# Reshaping an antibody against a VapC toxin

Our target was a bacterial VapC family toxin from a type II toxin-antitoxin system. The site was a largely helical surface, with nonpolar side chains beside polar and charged ones.

Target sequence: MKYLVDTNVCIFLMKNTYPAMTRRFLSMDPSDFYISSVTLYELEYGAEKSKWGERNRNNLMLFLSPFSIIPFDSNDAYYAGKIRNYLEEKGTLIGPYDIQIAAQGLARNMVVLTHNVDEFKRVPDLKTEDWVA

Starting antibody Fv: VH: DVQLQESGPSLVKPSQTLSLTCSVTGDSITSYDWSWIRKFPGNRLEYMGYVDIDGDTNYNPSLKSRISITRDTSKNQYYLDLNSVTTEDTATYYCANFWGDYWGQGTLVTVSA VL: DIVLTQSPATLSVTPGNSVSLSCRASQSIGASLHWYQQKSHESPRLLIKAASQLMSGIPSRFSGSGSGTDFTLSINSVETEDFGMYFCQQNFFMLVTFGGGTKLEIK

Co-folded model of the target and the binder:
Amino acid sequence: MKYLVDTNVCIFLMKNTYPAMTRRFLSMDPSDFYISSVTLYELEYGAEKSKWGERNRNNLMLFLSPFSIIPFDSNDAYYAGKIRNYLEEKGTLIGPYDIQIAAQGLARNMVVLTHNVDEFKRVPDLKTEDWVA
Amino acid sequence: DVQLQESGPSLVKPSQTLSLTCSVTGDSITSYDWSWIRKFPGNRLEYMGYVDIDGDTNYNPSLKSRISITRDTSKNQYYLDLNSVTTEDTATYYCANFWGDYWGQGTLVTVSA
Amino acid sequence: DIVLTQSPATLSVTPGNSVSLSCRASQSIGASLHWYQQKSHESPRLLIKAASQLMSGIPSRFSGSGSGTDFTLSINSVETEDFGMYFCQQNFFMLVTFGGGTKLEIK
């Protein structure tokens, strides 16, 4: 089972906001979890924006150390184009970074771990799970 | 430069509450996450818990029913309260930031009748 | 809970020789492993963070390696001021534990 962890869930894990979710991640093999390069960009921006700069970057480096980073490639872009057009036609467009993450989830047959289920559910055939109780 | 200093009693009786203060100088207490650590006789270290920059706490599960970590941003101090102590709580208590860059000197607390 | 097992418990060495100290985690913690030195009557001192990042002011004879479950602190050409206790600490997902320590003593 391959899981693609979205940006907000990464933040929750880094802060231990939901201890039950953190415990579930700890019970599993880290090789099952993937982080998009799009999520990495958002986390790097968050770390740079913070007045704690280097301390937050160190936290980010440690958090990322057991996970695989997947780049946004040409096949992901193909799926993203299809997703964006579909959502525009339905009038239910989601954020551009969420489109890219959803595209990677579809292209790579991954379950997107997110607390923002209402937005990701708009993407047809995308598997999502919310581990926040 | 950030400096930490523990203060509090060196002797506490069983069943009482151990209360310690960490005084922080050189930066605001809201700039870091702050920890309490203790070292038992025999050189075993135990992480007790921390308070984060938002004021939220995270405690060692073995202490969760007895421990409280609080802070007072106006005095630039944070505190440890450990309830219902026994002689097994005899240790040197340290304050430190979460990432371990800054440590207090440590204070020995003996729990004895 | 993540358990850190340090070995050996005591390591006797003649100054000038090199040593390696082991820390093993009960599950993968990525690079979230840190090394502390504690000399008699002193507070712990952070030597290495994130498995291999040498802290400012720490002599270059100290180095760290490893990831996942197996970690090593190496001291090249041990000096007399290096004797004392060495602890590993993990803070993976902000869940903090210490190893039992290794005492480095003169042979």

Residues labelled VH or VL belong to the antibody, and numbering is sequential along each chain. Every structure here was predicted, and every verdict on binding was computed from those models, not measured. We compared each mutant with the template, the best design up to that point.

## 1. VH Thr30 and VL Phe93

With VH Thr30 to Tyr and VL Phe93 to Lys, the predicted effect was negative. Phe93, in CDR-L3, had rested against target Thr22, Phe25, Leu26, Phe63 and Phe67, while Thr30 only grazed target Trp52. The mutant could not be placed reliably, perhaps because lysine brought charge to an oily patch.

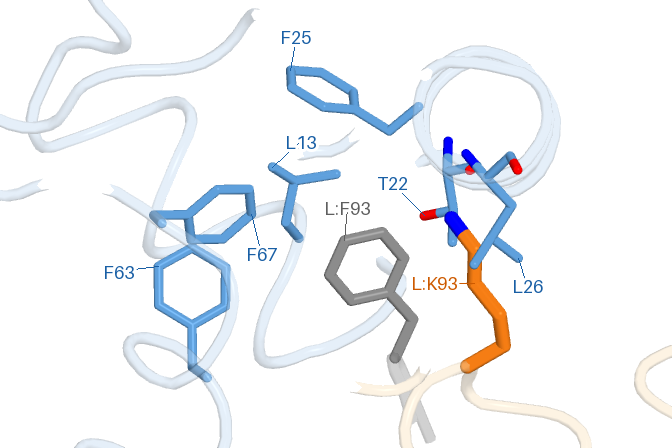
VL Phe93 to Lys, overlaid on the earlier pose near target Phe25, Leu26 and Phe63, with the old side chain gray, the new orange and target residues blue. These views use one predicted model apiece and draw its polar contacts as dashes; the description keeps to bonds found in a majority of the models.

## 2. VL Ser32 and Phe93

VL Ser32 to Gly with VL Phe93 to Leu was predicted to be beneficial. Leucine kept most of the ring's partners, exchanging target Phe67 for Leu13, and may have fitted the patch more comfortably. Gly32, like the serine, only brushed target Leu62. This pair became the template.

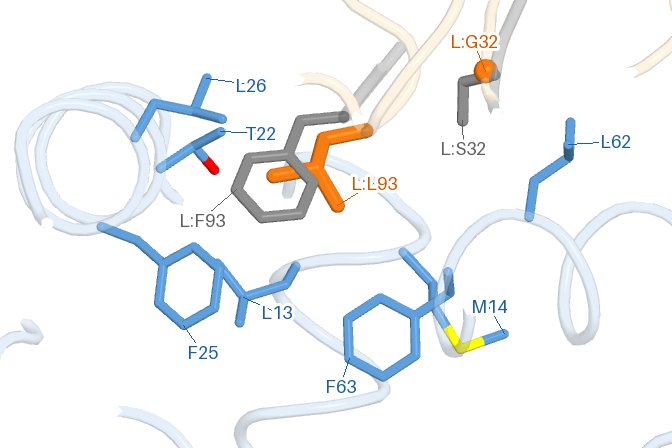
VL Phe93 to Leu and Ser32 to Gly, with target Leu13, Phe25, Leu26, Leu62 and Phe63.

## 3. VH Asp101 and VL Asn91

Combining VH Asp101 to Asn and VL Asn91 to Gly was predicted to be harmful. Their faint contacts with target Arg55 and Leu62, respectively, disappeared. The antibody shifted, and even a new salt bridge from VH Asp52 to target Lys15 did not compensate.

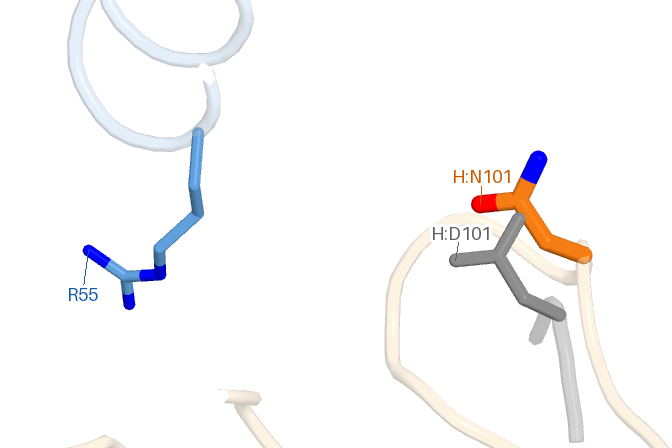
VH Asp101 to Asn, beside target Arg55.

## 4. VH Asp33 and VL Leu93

VH Asp33 to Ser plus VL Leu93 to Phe was predicted to destabilize the complex greatly. No dependable pose emerged. Asp33 had only skimmed target Trp52, whereas Leu93 had sat in the nonpolar patch, but either edit could have been responsible.

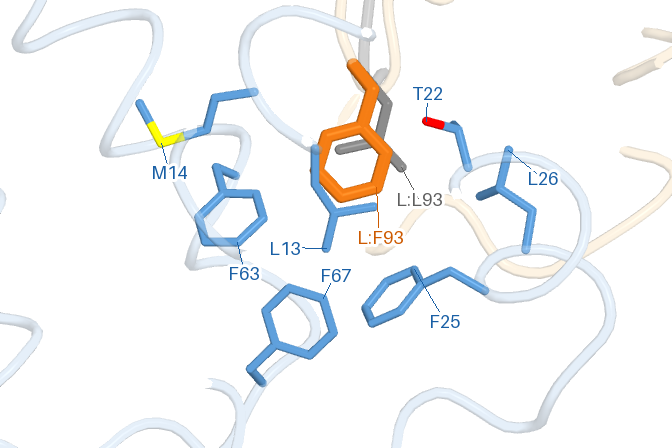
VL Leu93 to Phe, overlaid on the earlier pose near target Leu13, Phe25 and Phe63.

## 5. VH Ile53 and VL Ser28

VH Ile53 to Val and VL Ser28 to Asp together were predicted to be neutral. Valine still leaned on target Trp52, and aspartate on target Pro30, so both contacts seemed tolerant of modest change. We kept the template.

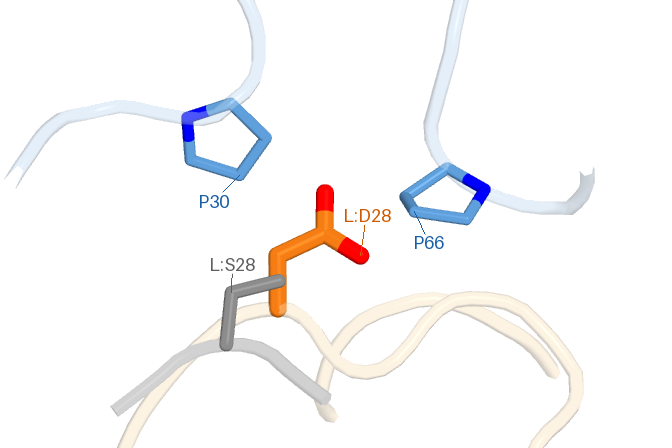
VL Ser28 to Asp, with target Pro30 and Pro66.

## 6. VH Tyr32 and Asp33

The mutant carrying VH Tyr32 to Trp and VH Asp33 to Val was expected to be a much weaker binder. Tyr32, in CDR-H1, had lain against target Arg55. A larger ring may have crowded that spot, although the pose was too uncertain to tell.

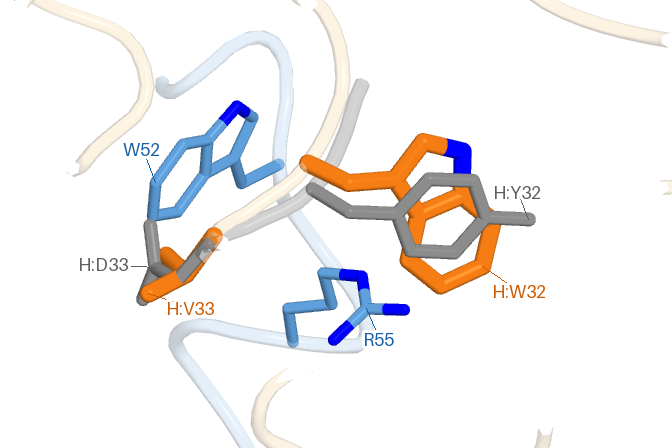
VH Tyr32 to Trp and Asp33 to Val, overlaid on the earlier pose near target Trp52 and Arg55.

## 7. CDR-H1 and VL Leu93

For VH Ser31 to Met, Tyr32 to Arg and Asp33 to Ser, with VL Leu93 to Ser, the predicted effect was strongly negative. Three residues facing target Trp52 and Arg55 changed at once, and no convincing pose remained. Small, polar Ser93 probably also covered the nonpolar patch poorly.

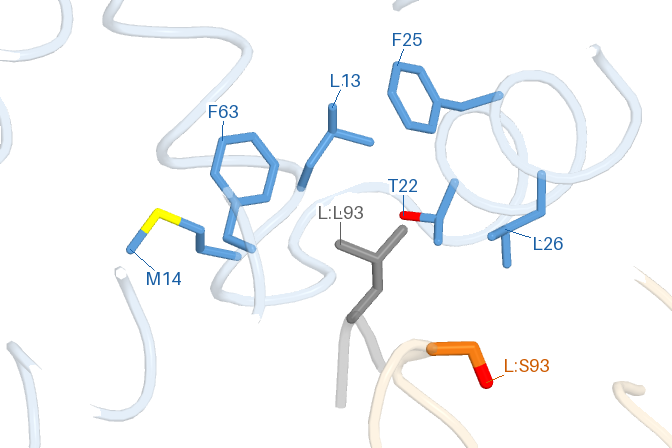
VL Leu93 to Ser, overlaid on the earlier pose near target Phe25, Leu26 and Phe63.

## 8. VL His34 and Met94

VL His34 to Ile with VL Met94 to Leu was predicted to be highly deleterious. His34 had lightly touched target Leu62, and Met94 target Met14, Asn16 and Asn59. Such slight contacts did not explain why the mutant lacked a reliable pose.

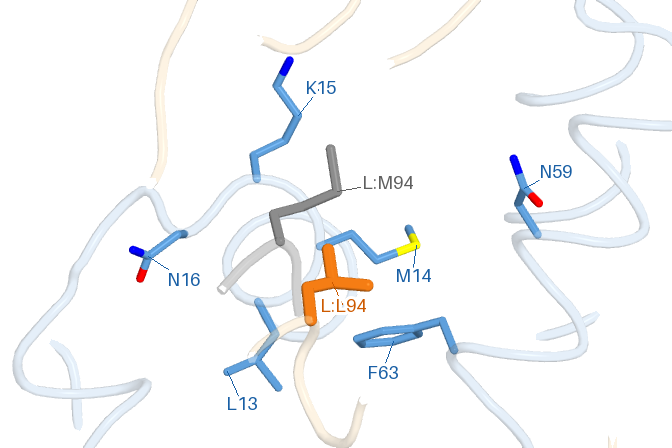
VL Met94 to Leu, with target Met14, Asn16 and Asn59.

## 9. VH Asn58 and VL Leu93

Pairing VH Asn58 to Tyr with VL Leu93 to Phe gave what was expected to be a weaker binder. Asn58 had just reached target Asn16, and the mutant's placement was uncertain. Phe93 had again accompanied a loss, hinting that leucine suited the patch better.

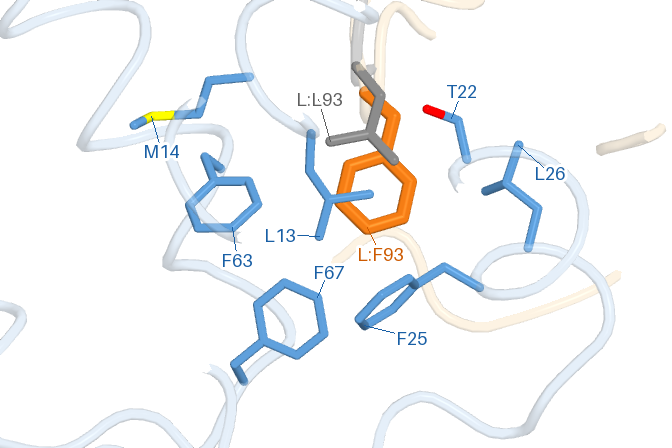
VL Leu93 to Phe, among target Leu13, Phe25, Leu26 and Phe63.

## 10. VH Asp33 and Ile53, VL Gly30 and Leu93

VH Asp33 to Lys and Ile53 to Leu, with VL Gly30 to Leu and Leu93 to Phe, were predicted to be very harmful. Without a trustworthy pose, we could only suspect charge reversal near target Trp52 and Arg55, crowding where Gly30 had skirted target Ser65 and Pro66, or the restored ring.

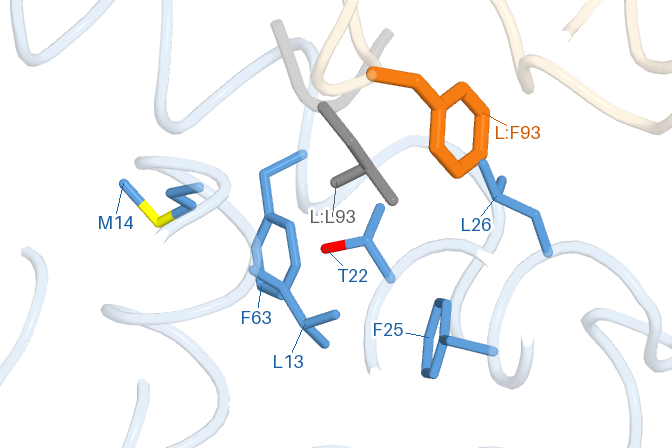
VL Leu93 to Phe, overlaid on the earlier pose near target Thr22, Leu26 and Phe63.

## 11. VH Asp33, Asn97 and Asp101, VL Ala31

VH Asp33 to Val, Asn97 to His and Asp101 to Pro, with VL Ala31 to Ile, were predicted to be harmless. The VH positions lost marginal contacts with target Trp52 and Arg55, so Asp33 was dispensable in this combination. Ile31 kept the backbone hydrogen bond to target Ser65 and added packing there. The template stayed.

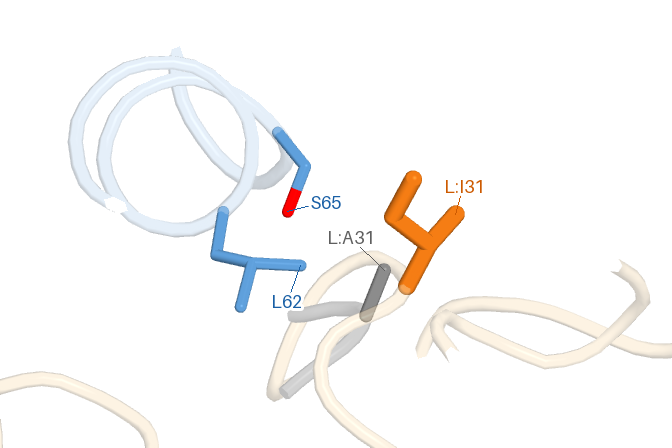
VL Ala31 to Ile, with target Leu62 and Ser65.

## 12. VH Tyr32 and VL Phe92

A large negative effect was predicted for VH Tyr32 to Phe with VL Phe92 to Met. Tyr32 had met target Arg55, and Phe92 target Leu26 and Pro66. The mutant found no credible pose, possibly because flexible methionine could not replace a flat ring.

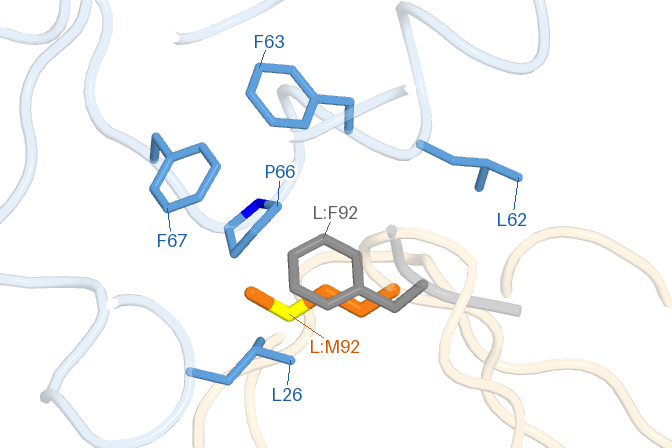
VL Phe92 to Met, with target Leu26, Phe63 and Pro66.

## 13. VH Thr30, Tyr32, Asn58 and Trp99

VH Thr30 to Val, Tyr32 to Phe, Asn58 to Phe and Trp99 to Tyr were together predicted to be deleterious. Val30 reached target Trp52, Phe32 retained target Arg55, and Phe58 met target Lys15 and Asn16. Tyr99 kept target Leu62 but traded target Asn59 for Arg55 and Asn58. The pose shifted, and lost VL packing on target Leu26 and Pro30 may have outweighed these gains.

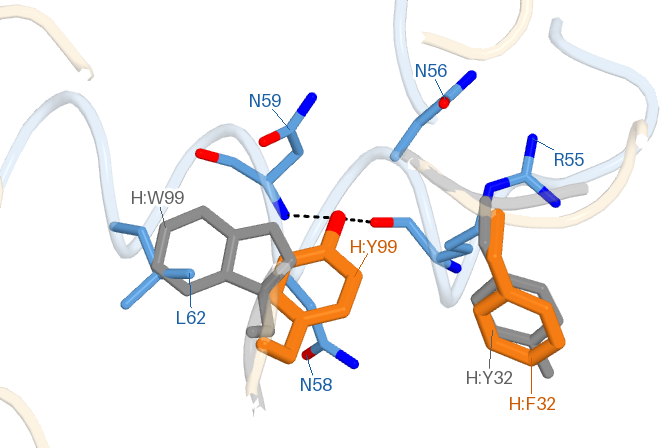
VH Trp99 to Tyr and Tyr32 to Phe near target Arg55, Asn58 and Leu62, with the old binder overlaid on the new pose.

## 14. VH Ser31 and Ile53, VL Ala31 and Phe92

VH Ser31 to Asn and Ile53 to Val, with VL Ala31 to Ile and Phe92 to Trp, were predicted to stabilize the complex. Trp92 kept target Leu26 and Pro66, added Pro30, Phe63 and Phe67, and hydrogen-bonded to the Phe63 backbone, which phenylalanine's ring cannot do. Ile31 packed against target Leu62 and Ser65, Val53 added target Arg55, and Asn31 stayed peripheral.

Val53 and Ile31 had appeared in neutral mutants, making Trp92 a plausible but unproven driver. All four entered the template.

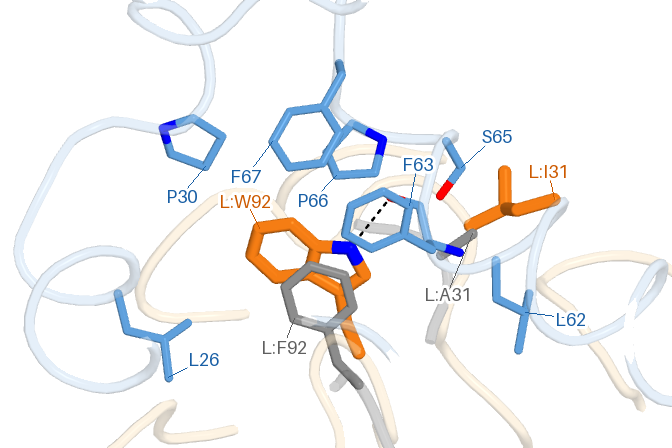
VL Phe92 to Trp and Ala31 to Ile, with target Leu26, Pro30, Phe63, Ser65 and Pro66.

## 15. VH Tyr32 and VL Gly32

For VH Tyr32 to Arg with VL Gly32 to Ala, the predicted effect was positive. By then Tyr32 had no stable target contact, and arginine made none either. Alanine's methyl group turned a glancing touch on target Leu62 into packing, the likelier explanation. Both edits were kept.

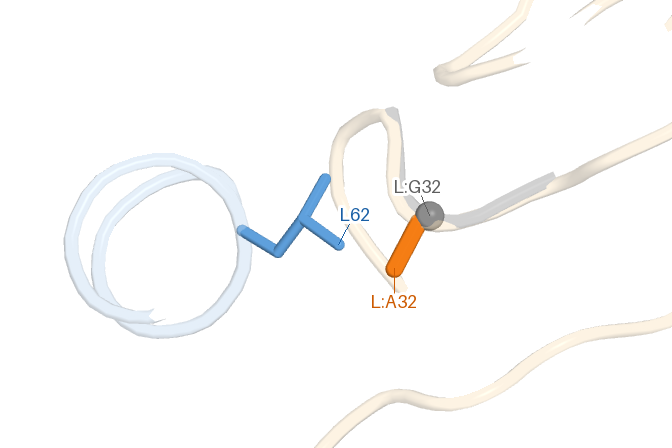
VL Gly32 to Ala, beside target Leu62.

## What this target wants

Mutant 15 was the best overall, carrying VH Asn31, Arg32 and Val53 and VL Ile31, Ala32, Trp92 and Leu93. It was expected to be a much stronger binder than the start, with moderate confidence in its modelled interface.

Final design: VH: DVQLQESGPSLVKPSQTLSLTCSVTGDSITNRDWSWIRKFPGNRLEYMGYVDVDGDTNYNPSLKSRISITRDTSKNQYYLDLNSVTTEDTATYYCANFWGDYWGQGTLVTVSA VL: DIVLTQSPATLSVTPGNSVSLSCRASQSIGIALHWYQQKSHESPRLLIKAASQLMSGIPSRFSGSGSGTDFTLSINSVETEDFGMYFCQQNWLMLVTFGGGTKLEIK

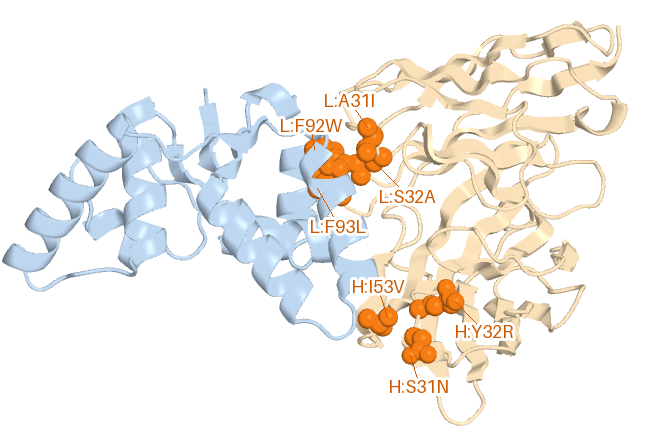
The final complex, with the target pale blue, the binder pale orange and side chains differing from the start as orange spheres.

The predictions favored a nonpolar CDR-L3: a broad, hydrogen-bonding ring at VL 92 and leucines at VL 93 and 95, together covering target Thr22, Leu26, Phe63 and Pro66. Beside it, they favored VL Ile31 holding target Ser65, with small VL Ala32 and aromatic VH Trp99 against target Leu62.

VH supplied the more polar edge. In the final model, its Asp33 and Asp54 formed salt bridges with target Arg55 and Lys15, respectively, its Asn58 hydrogen-bonded to target Asn16, and its Val53 packed on target Trp52 and Arg55.

With the caution that edits always came in groups, the predictions argued against lysine, serine or a return to phenylalanine at VL 93, against losing the ring at VL 92, and against changing VL His34 and Met94 together. Extra contacts were not favored when they came with a shifted pose and lost VL packing.